# Tuning a minibinder against an HMA domain

The surface this binder covers runs from the end of one target helix, across a loop and the edge of a strand, to the near end of another helix. It mixes hydrophobic side chains, exposed backbone and charged groups. The target is an HMA domain-containing protein from Caldilineaceae, and the binder is a helical miniprotein of 92 residues.

Target sequence: MPRREYHPPTIPGQHTVEEVIGKIKSMFGVHDVSVDQESGKLVVHVSSEEIHPGIDEALGHYGYLPGMGSQ

Starting binder: SLEYFEAFEKAVEEGDGDAARKAVIAALRSRGVRVTERTFYRVLRLNGLSSLTPEEAVRKLARMQGKPATSPQERFEAAVERLAELVRAYNN

Structure prediction before any mutation:
Amino acid sequence: MPRREYHPPTIPGQHTVEEVIGKIKSMFGVHDVSVDQESGKLVVHVSSEEIHPGIDEALGHYGYLPGMGSQ
Amino acid sequence: SLEYFEAFEKAVEEGDGDAARKAVIAALRSRGVRVTERTFYRVLRLNGLSSLTPEEAVRKLARMQGKPATSPQERFEAAVERLAELVRAYNN
């Protein structure tokens, strides 16, 4: 199952992590969104790699940026 | 047709994007539209819909269709109709 990790913003935004998770989890084809409690990274599991660009853009609005690693 | 709208509405209420995708693809297929998951996501991306929630995407698609929507079901049906047009254009 394709997944991508997203680094949290350096400067805290106006939205809670829970609000961000709820938004992303609701998007077409997102199976799961979780938080690595130690690093603060979001881990997003999706049904298709084709979803990644849309998720990148949505999370970018919240200040989350994708990592360099691929799965 | 009511079945697909009800599934979509439940998916939105529960915040379940995988269920929302399934409902919309099923609605498209019930109208005779040949669509894969890959094509569905590509059409969303090409039309500026891939970073939106399913509810936001449906509202935008319904506006593109140009029909006044008087109910959530009418909005969903208009959105599916527009998306069917976009998928057919992509396949051509």

All structures and binding outcomes here come from computation, and none has been measured. Each variant is built on and compared with the template, meaning the best design so far.

## Variant 1: R21A and S51N

Q: What happens with R21A in binder helix 2 and S51N in the loop before helix 4?

A: Computed binding goes up. R21 only grazes the target, whereas A21 rests against target F28, which binder F8 now reaches too. N51 keeps serine's contacts with target G54 and E57, gives up A58 and adds a hydrogen bond to E57. The salt bridge from binder E56 to target K23 is lost. Either mutation could account for the gain, and both enter the template.

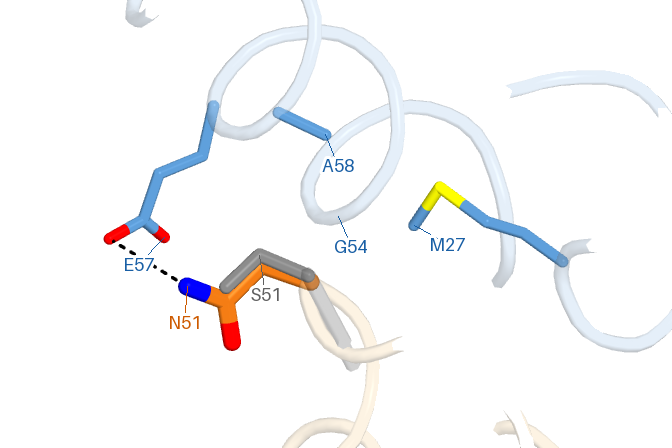
Binder mutation S51N, with the old side chain in gray, the new one in orange and target M27, G54, E57 and A58 in blue. The close-ups each come from a single predicted structure, whose polar contacts are dashed; a bond that most other predictions lack is treated as absent in the text.

## Variant 2: F8L and A21M

Q: How does the binder fare with F8L in helix 1 and A21M in helix 2?

A: It is predicted to bind worse. L8 loses the steady contact that F8 makes with target F28, while M21 touches target F28 and G29. Binder R45 also loses its salt bridge to target E50. A missing aromatic partner or crowding by methionine could be responsible. Neither mutation is kept.

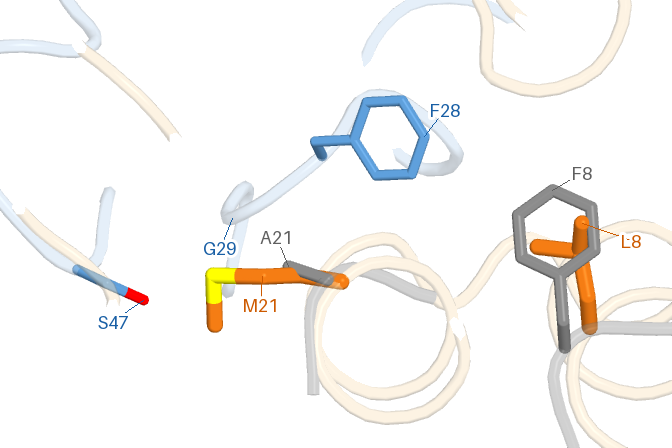
Binder mutations F8L and A21M with target F28, G29 and S47.

## Variant 3: R45L

Q: What is the effect of R45L, which removes a charge from binder helix 3?

A: The predicted effect is positive. Leucine keeps arginine's contact with target P53 but cannot form its salt bridge to target E50, and binder R42 loses its bridge as well. This suggests that a shorter side chain beside the proline is worth more than the charge pairing. R45L is carried forward.

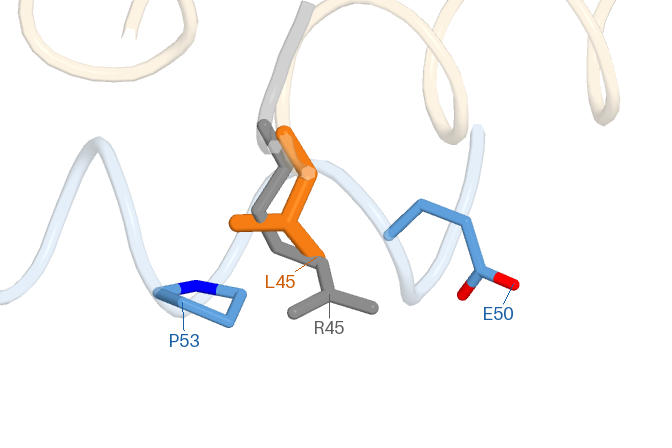
Binder mutation R45L with target E50 and P53.

## Variant 4: D18E and L45E

Q: What do glutamates do at binder position 18 in helix 2 and position 45 in helix 3?

A: Computed binding stays about level. E18 retains aspartate's hydrogen bond to target S47 and adds one to H31. E45 meets target P53 as leucine does, so position 45 may not need to be hydrophobic, although the mutations could offset each other. The template is unchanged.

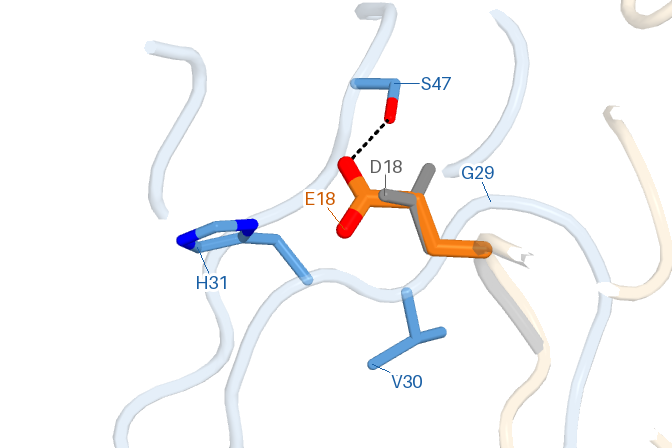
Binder mutation D18E with target G29, V30, H31 and S47.

## Variant 5: S50K

Q: How does S50K, in the loop after binder helix 3, affect the design?

A: This variant is expected to be a weaker binder. Serine only brushes target M27, G54 and I55, while lysine lies against P53 and G54 and forms a salt bridge with E57. However, binder N51 loses contact with target G54, and binder P54 with target M27. The long side chain may unsettle its neighbors, and S50 stays.

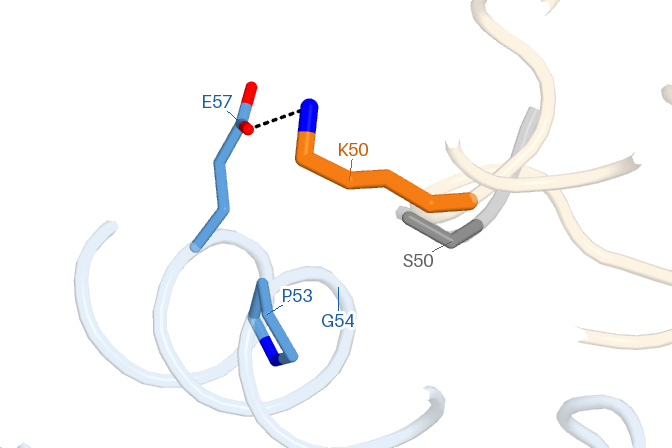
Binder mutation S50K with target P53, G54 and E57.

## Variant 6: D16S

Q: What follows from D16S in the loop before binder helix 2?

A: The predicted effect is neutral. Both residues lie at the fringe of target K25 and S26, which suggests that the charge contributes little. Binder P54 loses contact with target M27 at no evident cost. The template keeps D16.

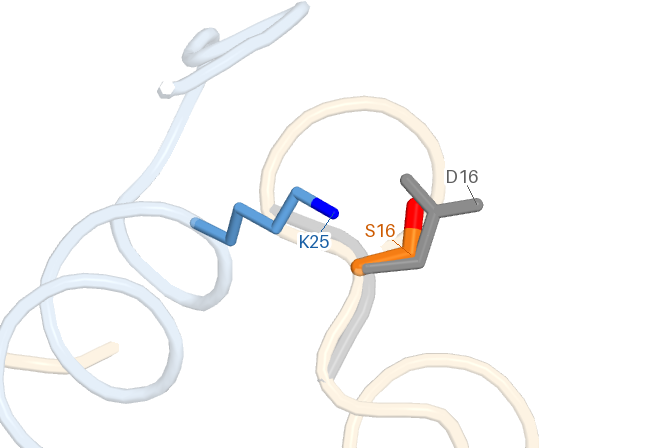
Binder mutation D16S with target K25.

## Variant 7: P54S

Q: What does P54S do at the start of binder helix 4?

A: The variant is predicted to bind better. Proline sits against target S26, M27 and F28 but has no backbone NH to donate. Serine keeps the F28 contact and hydrogen bonds to the backbone of target S26 through both its main chain and its side chain, a plausible source of the gain. Elsewhere, binder D18 gains a backbone hydrogen bond with target V30, and binder R42 regains its salt bridge to target E50. P54S joins the template.

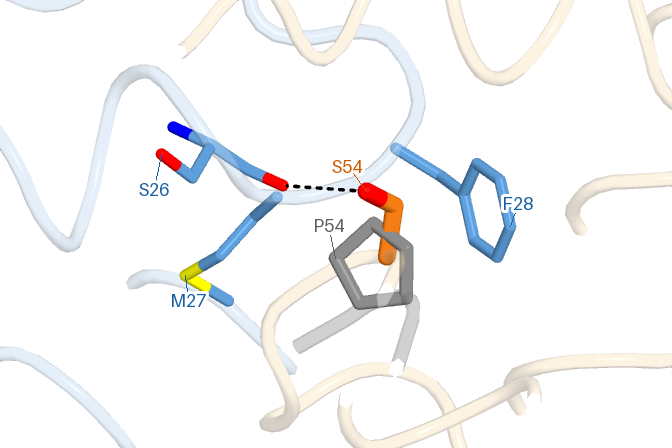
Binder mutation P54S with target S26, M27 and F28.

## Variant 8: L44F

Q: How does binder helix 3 respond to an aromatic ring, introduced by L44F?

A: Computed binding goes down. Both leucine and phenylalanine touch target F28, so the contacts do not explain the drop. The larger ring may fit the available space less well. L44 is retained.

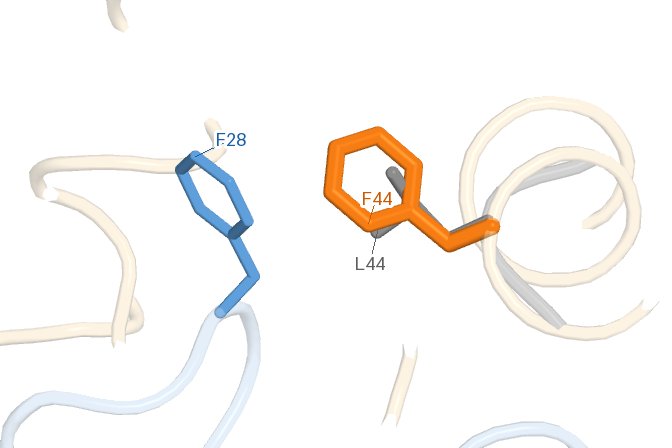
Binder mutation L44F with target F28.

## Variant 9: R38Q

Q: What changes with R38Q in binder helix 3?

A: Predicted binding is much the same. Arginine's salt bridge to target E50 disappears, and glutamine hardly reaches target S48 or E50. That bridge seems dispensable, perhaps because binder R42 still pairs with the same glutamate. The mutation is not adopted.

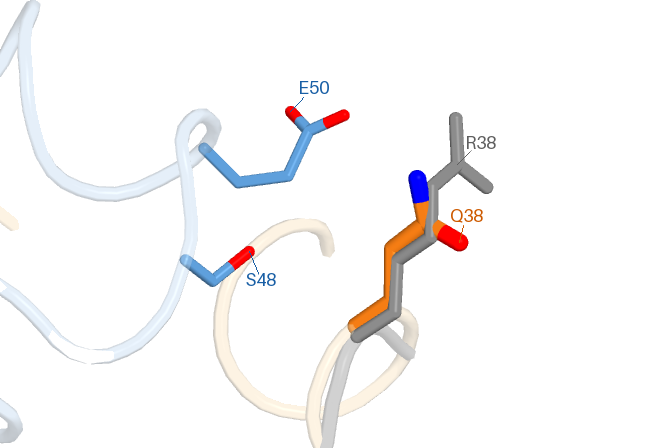
Binder mutation R38Q with target S48 and E50.

## Variant 10: D18V and N51L

Q: What if two polar binder residues become hydrophobic, through D18V and N51L?

A: There is little change in computed binding. V18 trades hydrogen bonds to target V30 and S47 for contact with G29 and H31. L51 still touches target E57 but loses the hydrogen bond to it and the contact with G54. These polar interactions appear replaceable, at least in this combination. The template stands.

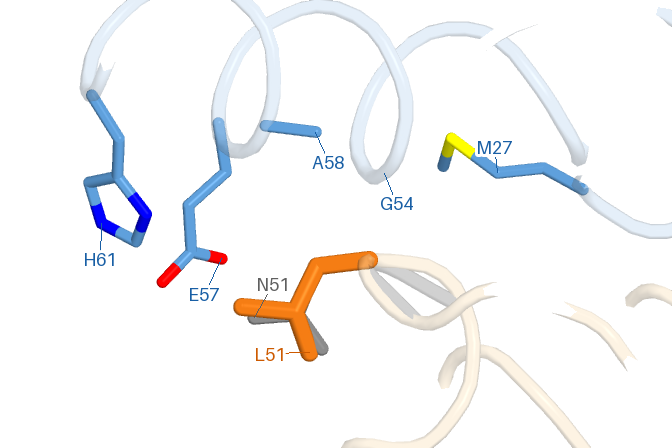
Binder mutation N51L with target M27, G54, E57, A58 and H61.

## Variant 11: A20R

Q: What comes of A20R in binder helix 2?

A: The predicted effect is negative. Arginine keeps alanine's contact with target F28 and adds a hydrogen bond to the backbone of target S26. Yet backbone hydrogen bonds vanish between binder G17 and target K25 and between binder D18 and target V30, and binder A21 leaves target F28. The extra bulk probably pushes the backbones apart, and A20 remains.

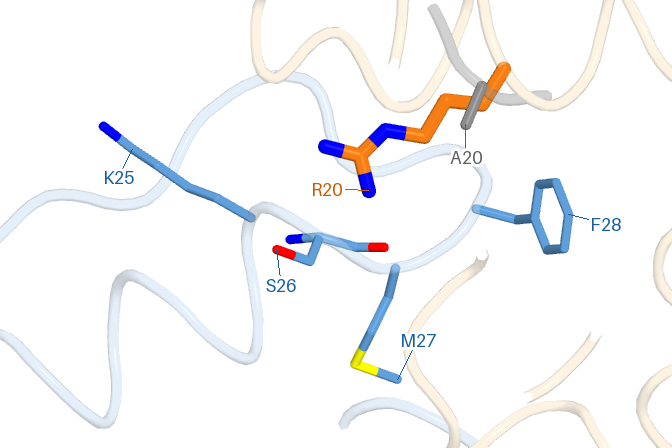
Binder mutation A20R with target K25, S26, M27 and F28.

## Variant 12: R42K

Q: How does R42K, which swaps positive side chains in binder helix 3, compare with the template?

A: It is predicted to bind about equally well. Lysine stays against target E50 without arginine's salt bridge. As at binder position 38, losing an individual bridge to this glutamate seems tolerable. The template keeps R42.

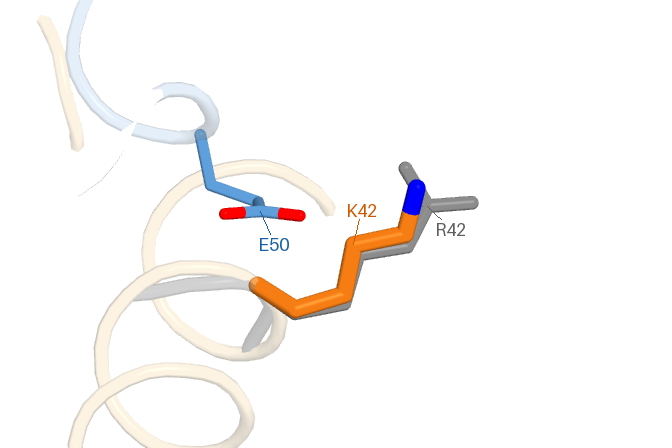
Binder mutation R42K with target E50.

## Variant 13: S50V and N51L

Q: What do the neighboring binder loop mutations S50V and N51L do together?

A: Computed binding goes down sharply. V50 presses against target I51 and G54, where serine makes only light contact with the target, and L51 loses asparagine's hydrogen bond to target E57. Because N51L is tolerated alongside D18V, suspicion falls on the branched valine or on the pairing, although S50V is not tested alone. Both are discarded.

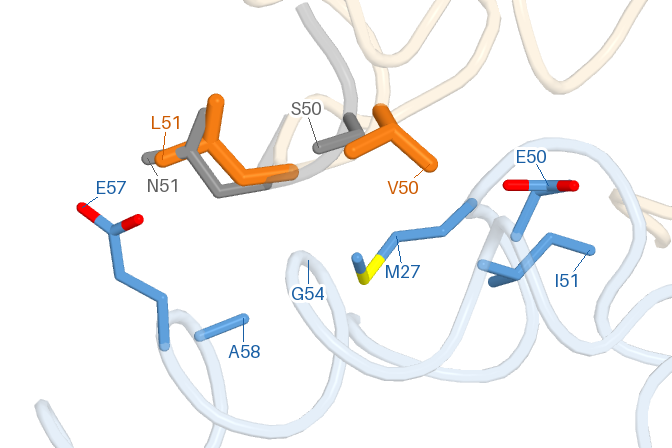
Binder mutations S50V and N51L with target M27, E50, I51, G54, E57 and A58.

## Variant 14: L44W and S54M

Q: What results from L44W in binder helix 3 combined with S54M in helix 4?

A: A much weaker binder is expected. Both positions still touch target F28, but binder F8 and A20 no longer do. M54 keeps the main-chain hydrogen bond to target S26 and lacks serine's side-chain bond, while binder G17 loses its backbone bond to target G29. The added bulk may distort the pocket around target F28, though the cost cannot be assigned to either mutation. Neither is carried forward.

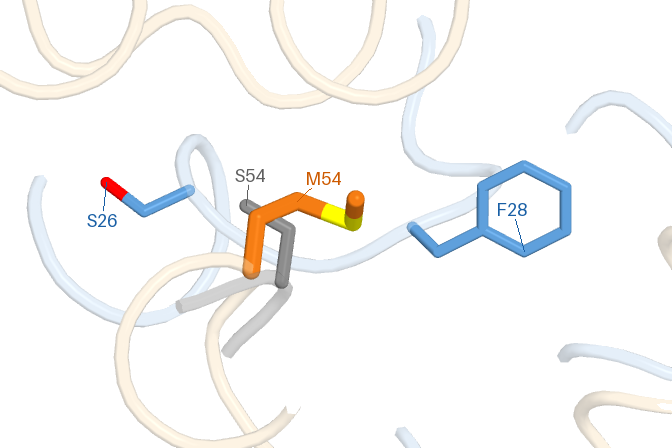
Binder mutation S54M with target S26 and F28.

## Variant 15: D18H

Q: What difference does D18H make in binder helix 2?

A: Computed binding holds roughly steady. Histidine preserves the backbone hydrogen bond with target V30, and its side chain bonds to target H31 in place of S47. The exchange looks about even, and D18 stays.

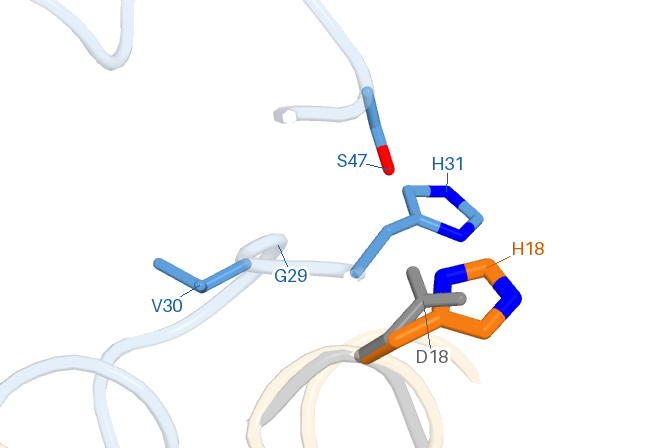
Binder mutation D18H with target G29, V30, H31 and S47.

## Variant 16: S54Q

Q: What happens when S54Q puts a longer polar side chain on binder helix 4?

A: The design is predicted to bind worse. Glutamine maintains serine's interactions with target S26 and F28 and adds a hydrogen bond to the backbone of target M27. Meanwhile, binder G17 and D18 lose their backbone bonds to target K25 and V30, respectively, and binder A57 loses touch with target F28. Making room for glutamine may shift the binder. S54 is kept.

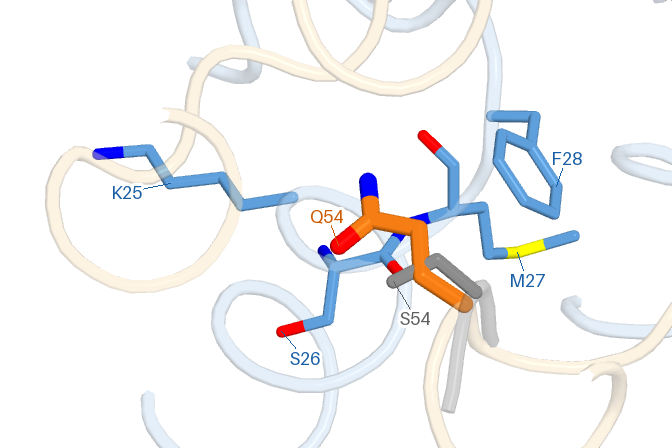
Binder mutation S54Q with target K25, S26, M27 and F28.

## The final design: R21A, R45L, S51N and P54S

The best design overall is variant 7, which carries these four mutations and is predicted to bind far better than the starting binder. Its interface is modelled with confidence.

Final binder: SLEYFEAFEKAVEEGDGDAAAKAVIAALRSRGVRVTERTFYRVLLLNGLSNLTSEEAVRKLARMQGKPATSPQERFEAAVERLAELVRAYNN

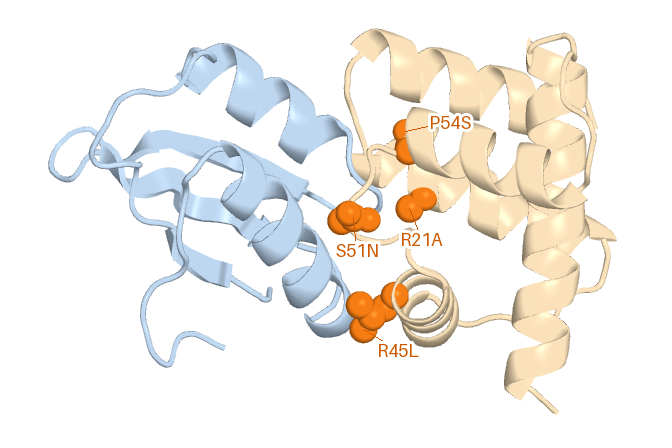
The final complex, with the target in pale blue, the binder in pale orange and the side chains that differ from the start as orange spheres.

## What this target wants from a binder

The predictions favor a snug, largely hydrophobic pocket around target F28, lined by binder F8, A20, A21, V24, F40, Y41, L44 and A57. Beside it, binder G17, D18 and S54 hydrogen bond to the target backbone at K25, S26, G29 and V30. Among the residues tried, the favored set is alanine at binder positions 20 and 21, phenylalanine at 8, leucine at 44 and serine at 50 and 54.

The rim appears more forgiving. Binder position 45 does better with leucine than arginine against target P53, and position 18 accepts varied side chains. Binder N51 hydrogen bonds to target E57, though that bond is not always needed, and either R38 or R42 can give up its salt bridge to target E50 with little predicted effect.

The main thing to avoid is added bulk at binder positions 20, 44, 50 and 54. Larger side chains there lower computed binding even when they make new contacts, often while existing ones are lost nearby.